# Nanobody substitutions against a bacterial DUF2267 domain-containing protein

The target was a bacterial DUF2267 domain-containing protein.

Target sequence: MAEDRDPQRRSGAPQDEEHAEERRELSIEERRARRSAMRASQTYARFIDHLCDRGGMSPSVAQQAAVSVLCGLEQRIQAEESQDLEAQLPRKLTELLHRCERHDADPRPSKFGRDELLKLVGEDLALNPDAVEPVVRAVMDAVRHQISEGEAEDVSAQLPADIRHLWLPTM

Starting nanobody, numbered sequentially along the chain: QVQLVESGGALVQPGGSLRLSCAASGFTSNVYTLRWYRQAPGKEREWVAGMNIELGTTSYEDSVKGRFTISRDDARNTVYLQMNSLKPEDTAVYYCNVFVERSYWGQGTQVTVSS

All structures and outcomes described here were predicted by computation, and none was measured.

## Arg35Lys and Glu54Trp

In the starting nanobody, the first baseline, CDR1 residue Arg35 formed a salt bridge with target Asp124, while CDR2 residue Glu54 hydrogen-bonded to target Ser58 and lay against Val61. With lysine and tryptophan in their places, the modelled interface deteriorated sharply. No reliable pose emerged, so neither substitution could be singled out.

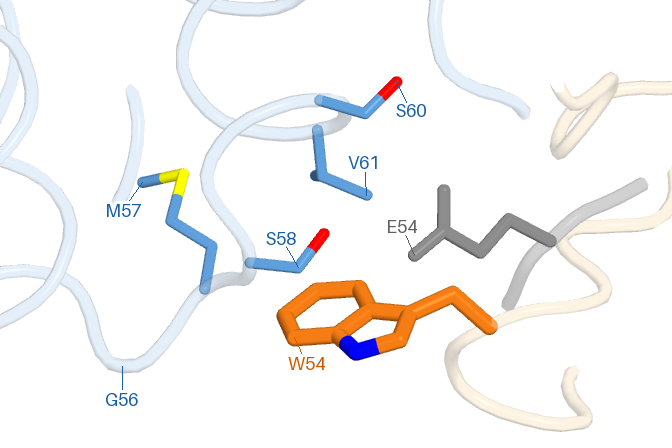
Glu54Trp near target Ser58, Ser60 and Val61, with the old side chain gray, the new one orange and target residues blue. In every panel, a dashed line is a polar contact in that particular model; the text goes by what most predictions agree on, which may be fewer bonds.

## Glu101Trp

This mutant put tryptophan in place of the binder's CDR3 Glu101, the salt-bridge partner of target Arg99. The modelled interaction was about as strong as before, and the baseline stayed. Trp101 lay against target Val67, Leu96 and Arg99, and hydrogen bonds appeared elsewhere, to target Ser60 and Glu101. These gains may have offset the lost charge pair.

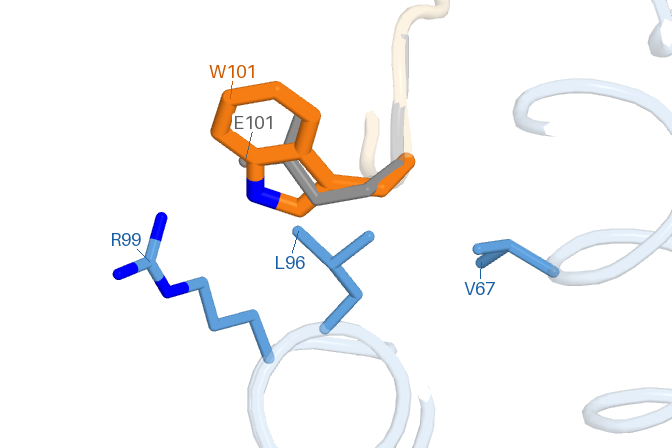
Binder Glu101Trp beside target Val67, Leu96 and Arg99.

## Leu55Phe and Arg102Ala

Leu55 in CDR2 rested on target Val61, and Arg102 in CDR3 on target Arg99 and Glu101. Changing them to phenylalanine and alanine made the modelled interaction much weaker. Phe55 added target Leu127, but Ala102 retained only Arg99, and binder Thr33 and Phe99 both lost contact with target Asp124. That disturbance may explain the result, although either substitution could have caused it.

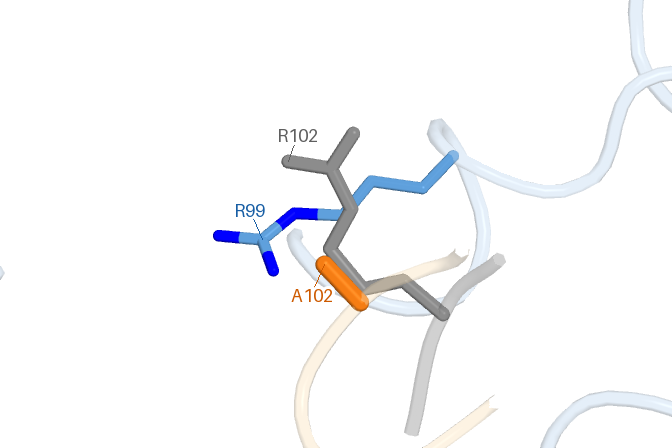
Arg102Ala beside target Arg99, with the old binder laid onto the new pose.

## Leu55Trp and Thr57Met

Tryptophan replaced binder Leu55 beside target Val61, and methionine replaced CDR2 Thr57, which hydrogen-bonded to the backbone of target Ala126 and touched Leu127. The modelled interface deteriorated. Trp55 reached target Val61 and Leu127, while Met57 met Asn128 and binder Ser59 lost contact with target Ala126. Methionine has no hydroxyl to continue the backbone hydrogen bond, a plausible part of the cost.

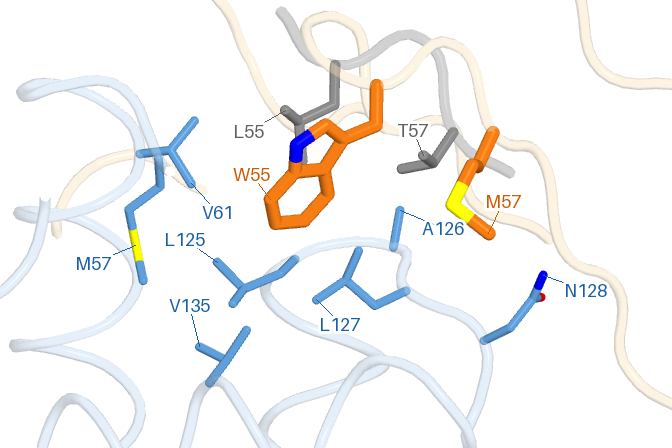
Leu55Trp and Thr57Met among target Val61, Ala126, Leu127 and Asn128.

## Tyr32Ser and Arg35Phe

In CDR1, Tyr32, which only grazed target Gln64, became serine, and Arg35, paired with target Asp124, became phenylalanine. A severe deterioration of the modelled interface followed, and the nanobody could not be placed with confidence. An aromatic ring probably suited this acidic patch poorly, though losing Tyr32 might also have altered the loop.

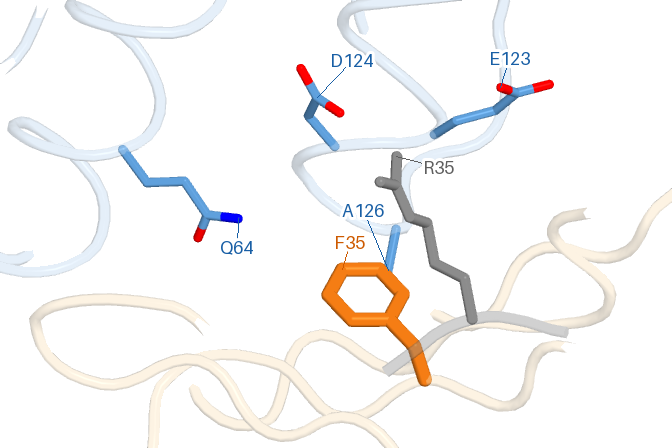
Arg35Phe with target Gln64, Glu123, Asp124 and Ala126.

## Arg35Met

Here the only change was methionine for binder Arg35, the salt-bridge partner of target Asp124. The modelled interaction got weaker. Met35 still reached target Glu123 and Asp124 but offered them no charge, and binder Ser59 came away from target Ala126. This suggested that a long side chain alone was insufficient, and that arginine's charge and hydrogen-bond donors mattered.

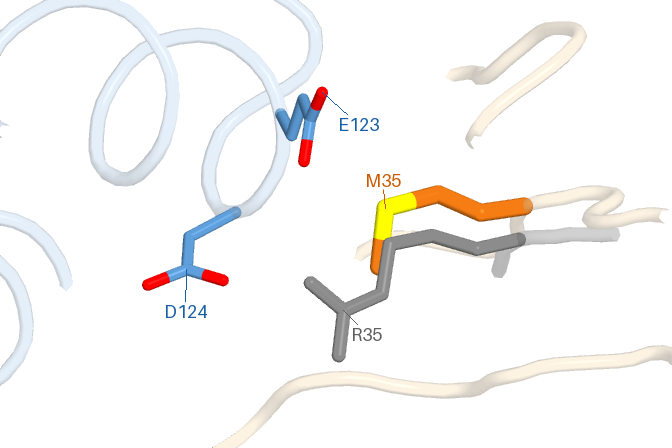
Arg35Met next to target Glu123 and Asp124.

## Asn52His and Thr57Ser

In CDR2, Asn52 hydrogen-bonded to target Gln64 and the Leu125 backbone, while Thr57 bonded to the target's Ala126 backbone and touched Leu127. With histidine and serine at these positions, the modelled interface improved, and this mutant became the baseline.

His52 kept the bond to target Gln64 and settled against Leu125, while Ser57 preserved the bond to Ala126. Binder Val31 also gained contact with target Val61, and binder Leu55 with target Leu127. The pair may have allowed a closer fit while retaining useful polar contacts, but their separate contributions were unresolved.

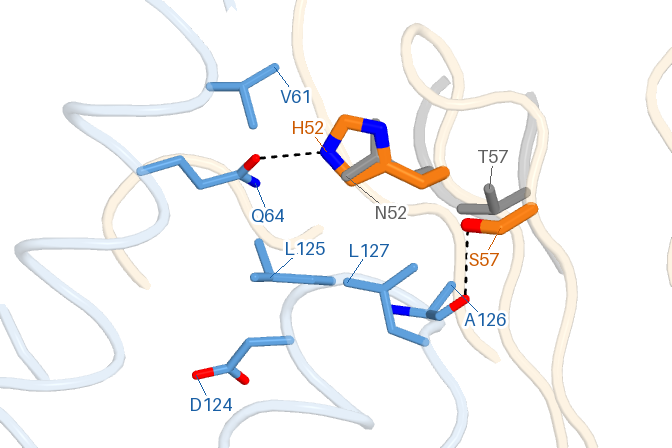
Asn52His and Thr57Ser with target Gln64, Leu125, Ala126 and Leu127.

## Phe99Leu

Phe99 in CDR3 lay against target Gln64, Ser68 and Asp124, and its backbone hydrogen-bonded to Gln64. Leucine left the modelled interaction essentially unchanged and was not adopted. Leu99 touched only Asp124, and other contacts disappeared, including a bond from binder Arg35 to the target's Glu123 backbone. The contacts did not explain why these losses were tolerated.

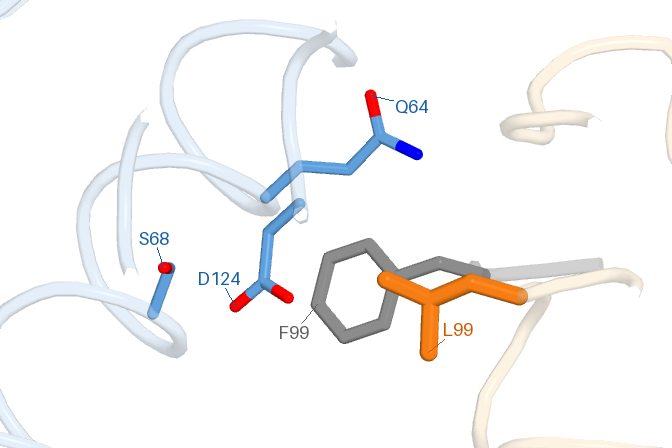
Phe99Leu beside target Gln64, Ser68 and Asp124.

## Leu55Thr and Arg102Lys

Binder Leu55, now against target Val61 and Leu127, became threonine, and binder Arg102, against target Arg99, became lysine. The modelled interface held roughly level, leaving the baseline in place. Thr55 only brushed Val61, while Lys102 moved to target Glu101, which also gained a hydrogen bond from the backbone of binder Ser103. Gains around CDR3 may have balanced the reduced CDR2 packing.

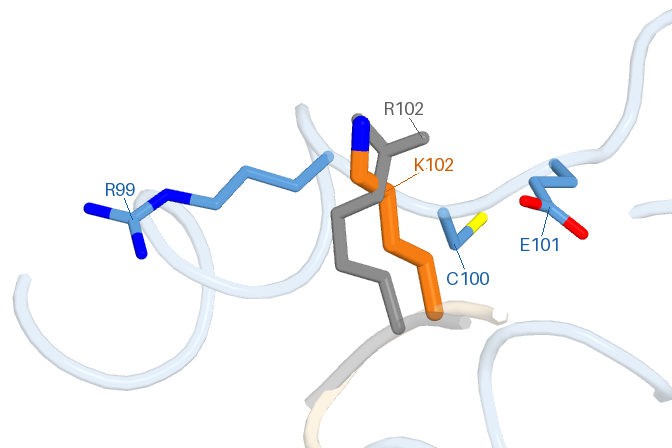
Arg102Lys near target Arg99, Cys100 and Glu101.

## Thr33Ser and Arg102Glu

Thr33 in CDR1 touched target Asp124 and hydrogen-bonded to its backbone, and binder Arg102 rested on target Arg99. Substituting serine and glutamate, respectively, weakened the modelled interaction. Ser33 kept the bond but lost the packing. Glu102 still touched Arg99, but neighbouring binder Glu101 gave up its salt bridge to that residue and met target Gln63 and Val67. Either the missing methyl group or the charge reversal could have been responsible.

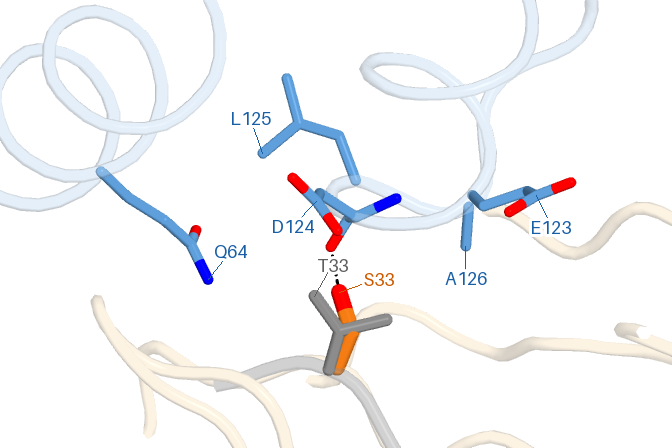
Thr33Ser with target Gln64, Asp124, Leu125 and Ala126.

## Gly50Leu

Leucine replaced CDR2 Gly50, which made only glancing contact with target Ala126. The modelled interaction became far weaker, with no dependable pose to inspect. Crowding by the added side chain was a possible cause, at least with the rest of the baseline unchanged.

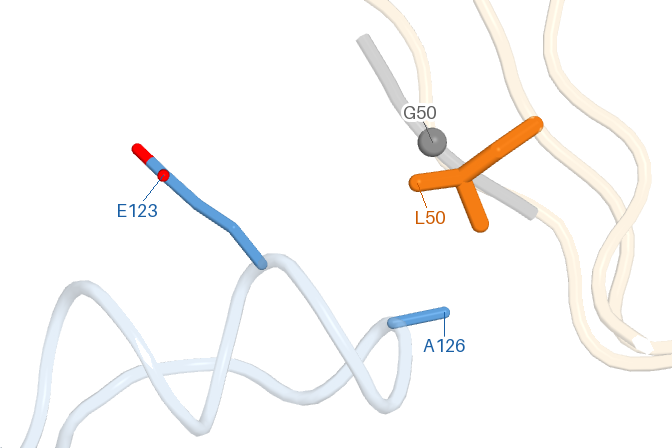
Gly50Leu near target Glu123 and Ala126.

## Val31Ser and Gly50Leu

The same leucine near target Ala126 was combined with serine in place of CDR1 Val31, which touched target Ser60 and Val61. The modelled interface was comparable to that of the baseline, which was retained. Ser31 kept those contacts and hydrogen-bonded to target Gln64, Leu50 fitted against target Glu123 and Ala126, and binder Tyr37 bonded to Glu123. Val31Ser thus compensated for Gly50Leu, perhaps because a smaller residue let the nanobody adjust its seating.

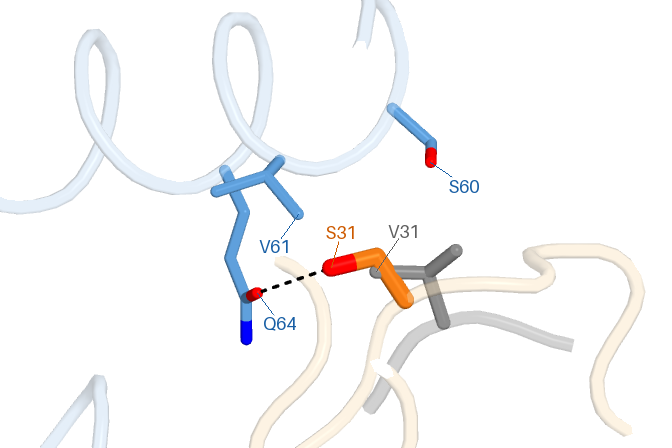
Val31Ser beside target Ser60, Val61 and Gln64.

## Tyr32Val and Ser59Ala

Binder Tyr32, at the fringe of target Gln64, became valine, and CDR2 Ser59, against target Ala126, became alanine. Little changed in the strength of the modelled interaction, and neither substitution was kept. Val32 remained peripheral, Ala59 added target Leu127, and binder Phe99 lost target Ser68. Neither the Tyr32 ring nor the Ser59 hydroxyl appeared essential.

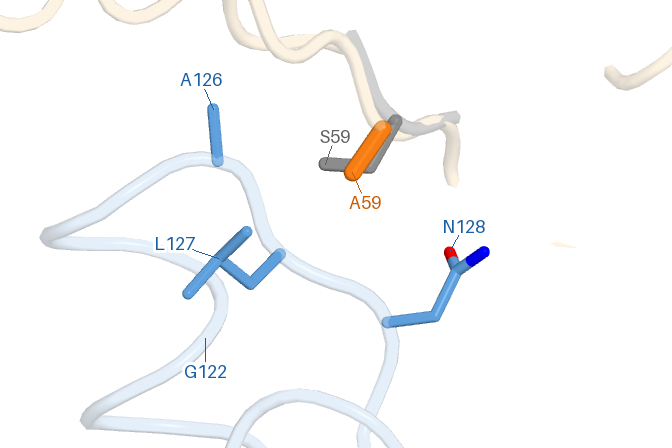
Ser59Ala with target Gly122, Ala126, Leu127 and Asn128.

## Thr33His and Arg35Lys

Binder Thr33 bonded to the backbone of target Asp124, while binder Arg35 paired with that residue's side chain and bonded to the target's Glu123 backbone. With histidine and lysine installed, the modelled interface deteriorated greatly. His33 bonded to target Gln64 and the Leu125 backbone, and binder His52 lost both of those partners. Lys35 bonded to the target backbone at Glu123 and Asp124 but formed no salt bridge. Competition between the histidines and loss of the charge pair may both have contributed.

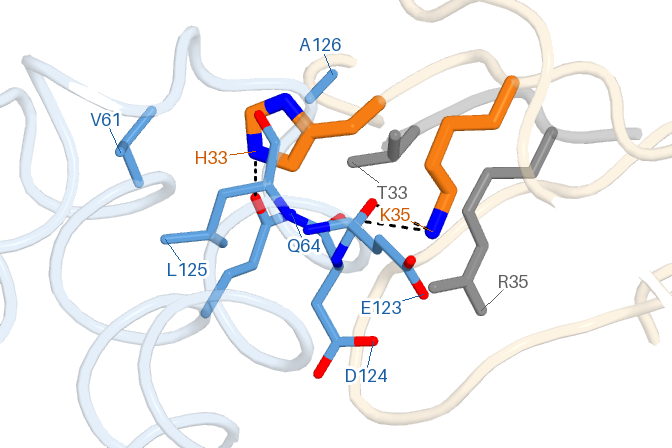
Thr33His and Arg35Lys among target Gln64, Glu123, Asp124 and Leu125.

## Ser57Tyr and Thr58Ser

In CDR2, tyrosine replaced Ser57, which hydrogen-bonded to the target's Ala126 backbone, and serine replaced Thr58, which scarcely reached Ala126. The result was a weaker modelled interaction. Tyr57 lay against target Leu127 without making the bond, and binder Leu55 and Ser59 lost target Leu127 and Ala126, respectively. Binder residue 58 stayed peripheral, so the likelier cause was tyrosine, whose hydroxyl sits much farther out than serine's.

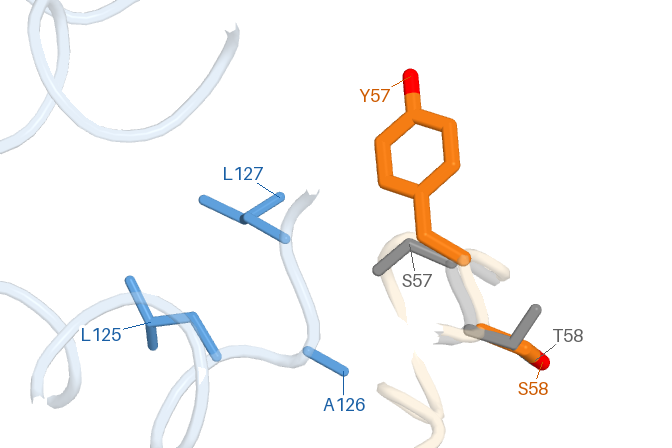
Ser57Tyr and Thr58Ser beside target Leu125, Ala126 and Leu127.

## Val31Gly

This substitution removed the side chain of binder Val31, which rested on target Ser60 and Val61. The modelled interaction got stronger, and the mutant became the baseline. Gly31 only skimmed target Ser60 and Gln64, while binder Glu54 gained a hydrogen bond to Ser60 and binder Leu55 lost target Leu127. Less bulk or greater backbone freedom may have helped the loops settle against the target helix.

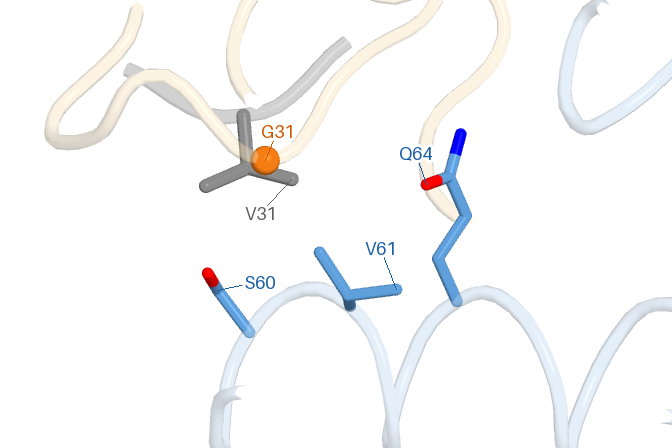
Val31Gly near target Ser60, Val61 and Gln64.

## Glu54Gln and Ser59Asn

Binder Glu54 hydrogen-bonded to target Ser58 and Ser60 and touched Val61, and binder Ser59 lay against target Ala126. With glutamine and asparagine in their places, the modelled interface was about as good, and the baseline stood. Gln54 reproduced glutamate's contacts, suggesting that the charge was dispensable. Asn59 added bonds to the target backbone at Gly122 and Leu127, whose value may have been offset by the cost of displacing water.

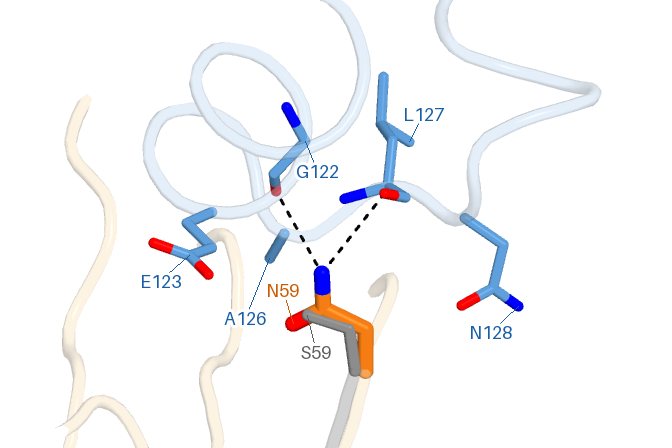
Ser59Asn with target Gly122, Ala126 and Leu127.

## Glu54Asp and Ser57Ala

Aspartate shortened binder Glu54, facing target Ser58, Ser60 and Val61, and alanine replaced binder Ser57, bonded to the target's Ala126 backbone. This pair weakened the modelled interaction. Asp54 kept the same partners, whereas Ala57 lost the bond and only grazed target Ala126 and Leu127. The missing hydroxyl was the more likely cause, although a cost from the shorter acid could not be excluded.

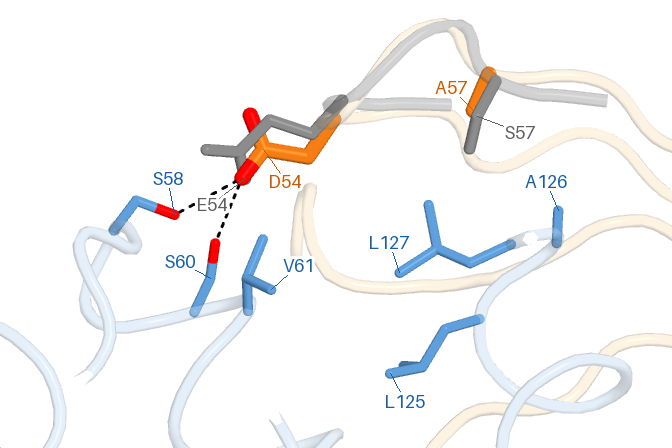
Glu54Asp and Ser57Ala with target Ser58, Ser60, Val61, Ala126 and Leu127.

## Val31Gly, Asn52His and Thr57Ser together

The best design carried Val31Gly, Asn52His and Thr57Ser. Its modelled interface was greatly improved over that of the starting nanobody and was predicted with confidence.

Final sequence: QVQLVESGGALVQPGGSLRLSCAASGFTSNGYTLRWYRQAPGKEREWVAGMHIELGSTSYEDSVKGRFTISRDDARNTVYLQMNSLKPEDTAVYYCNVFVERSYWGQGTQVTVSS

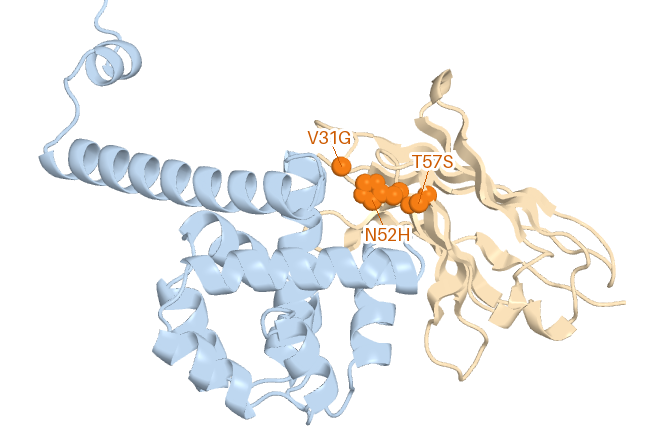
The whole final complex, with the target pale blue, the binder pale orange and the substitutions Val31Gly, Asn52His and Thr57Ser marked by orange spheres.

## What the predictions favored

The predictions favored a binder that engaged target Glu123 through Ala126 along with the helix bearing Ser60, Val61 and Gln64. Arginine at binder position 35 supplied the salt bridge to Asp124, and every mutant lacking it fared worse, though only methionine was tested alone. Binder Thr33 and His52 linked target Gln64 to the Asp124 and Leu125 region, and framework Trp47 rested on target Glu123. Binder position 57 appeared to need a short hydroxyl side chain for the Ala126 backbone: methionine, tyrosine and alanine all lost that bond in poorer designs, each alongside another substitution.

Glycine was preferred to valine at binder position 31, and either glutamate or glutamine at 54 served target Ser58 and Ser60. In CDR3, Phe99 covered target Gln64, Ser68 and Asp124, while residues 101 to 103 met target Leu96, Arg99 and Glu101. This loop tolerated Leu99, Trp101 or Lys102 without a predicted gain.

The predictions argued against replacing binder Arg35, losing the short hydroxyl side chain at 57, or placing leucine at 50 while Val31 remained. Paired mutants also cast less certain doubt on replacing Thr33, putting aromatic residues at 54 or 55, and removing the positive charge at 102.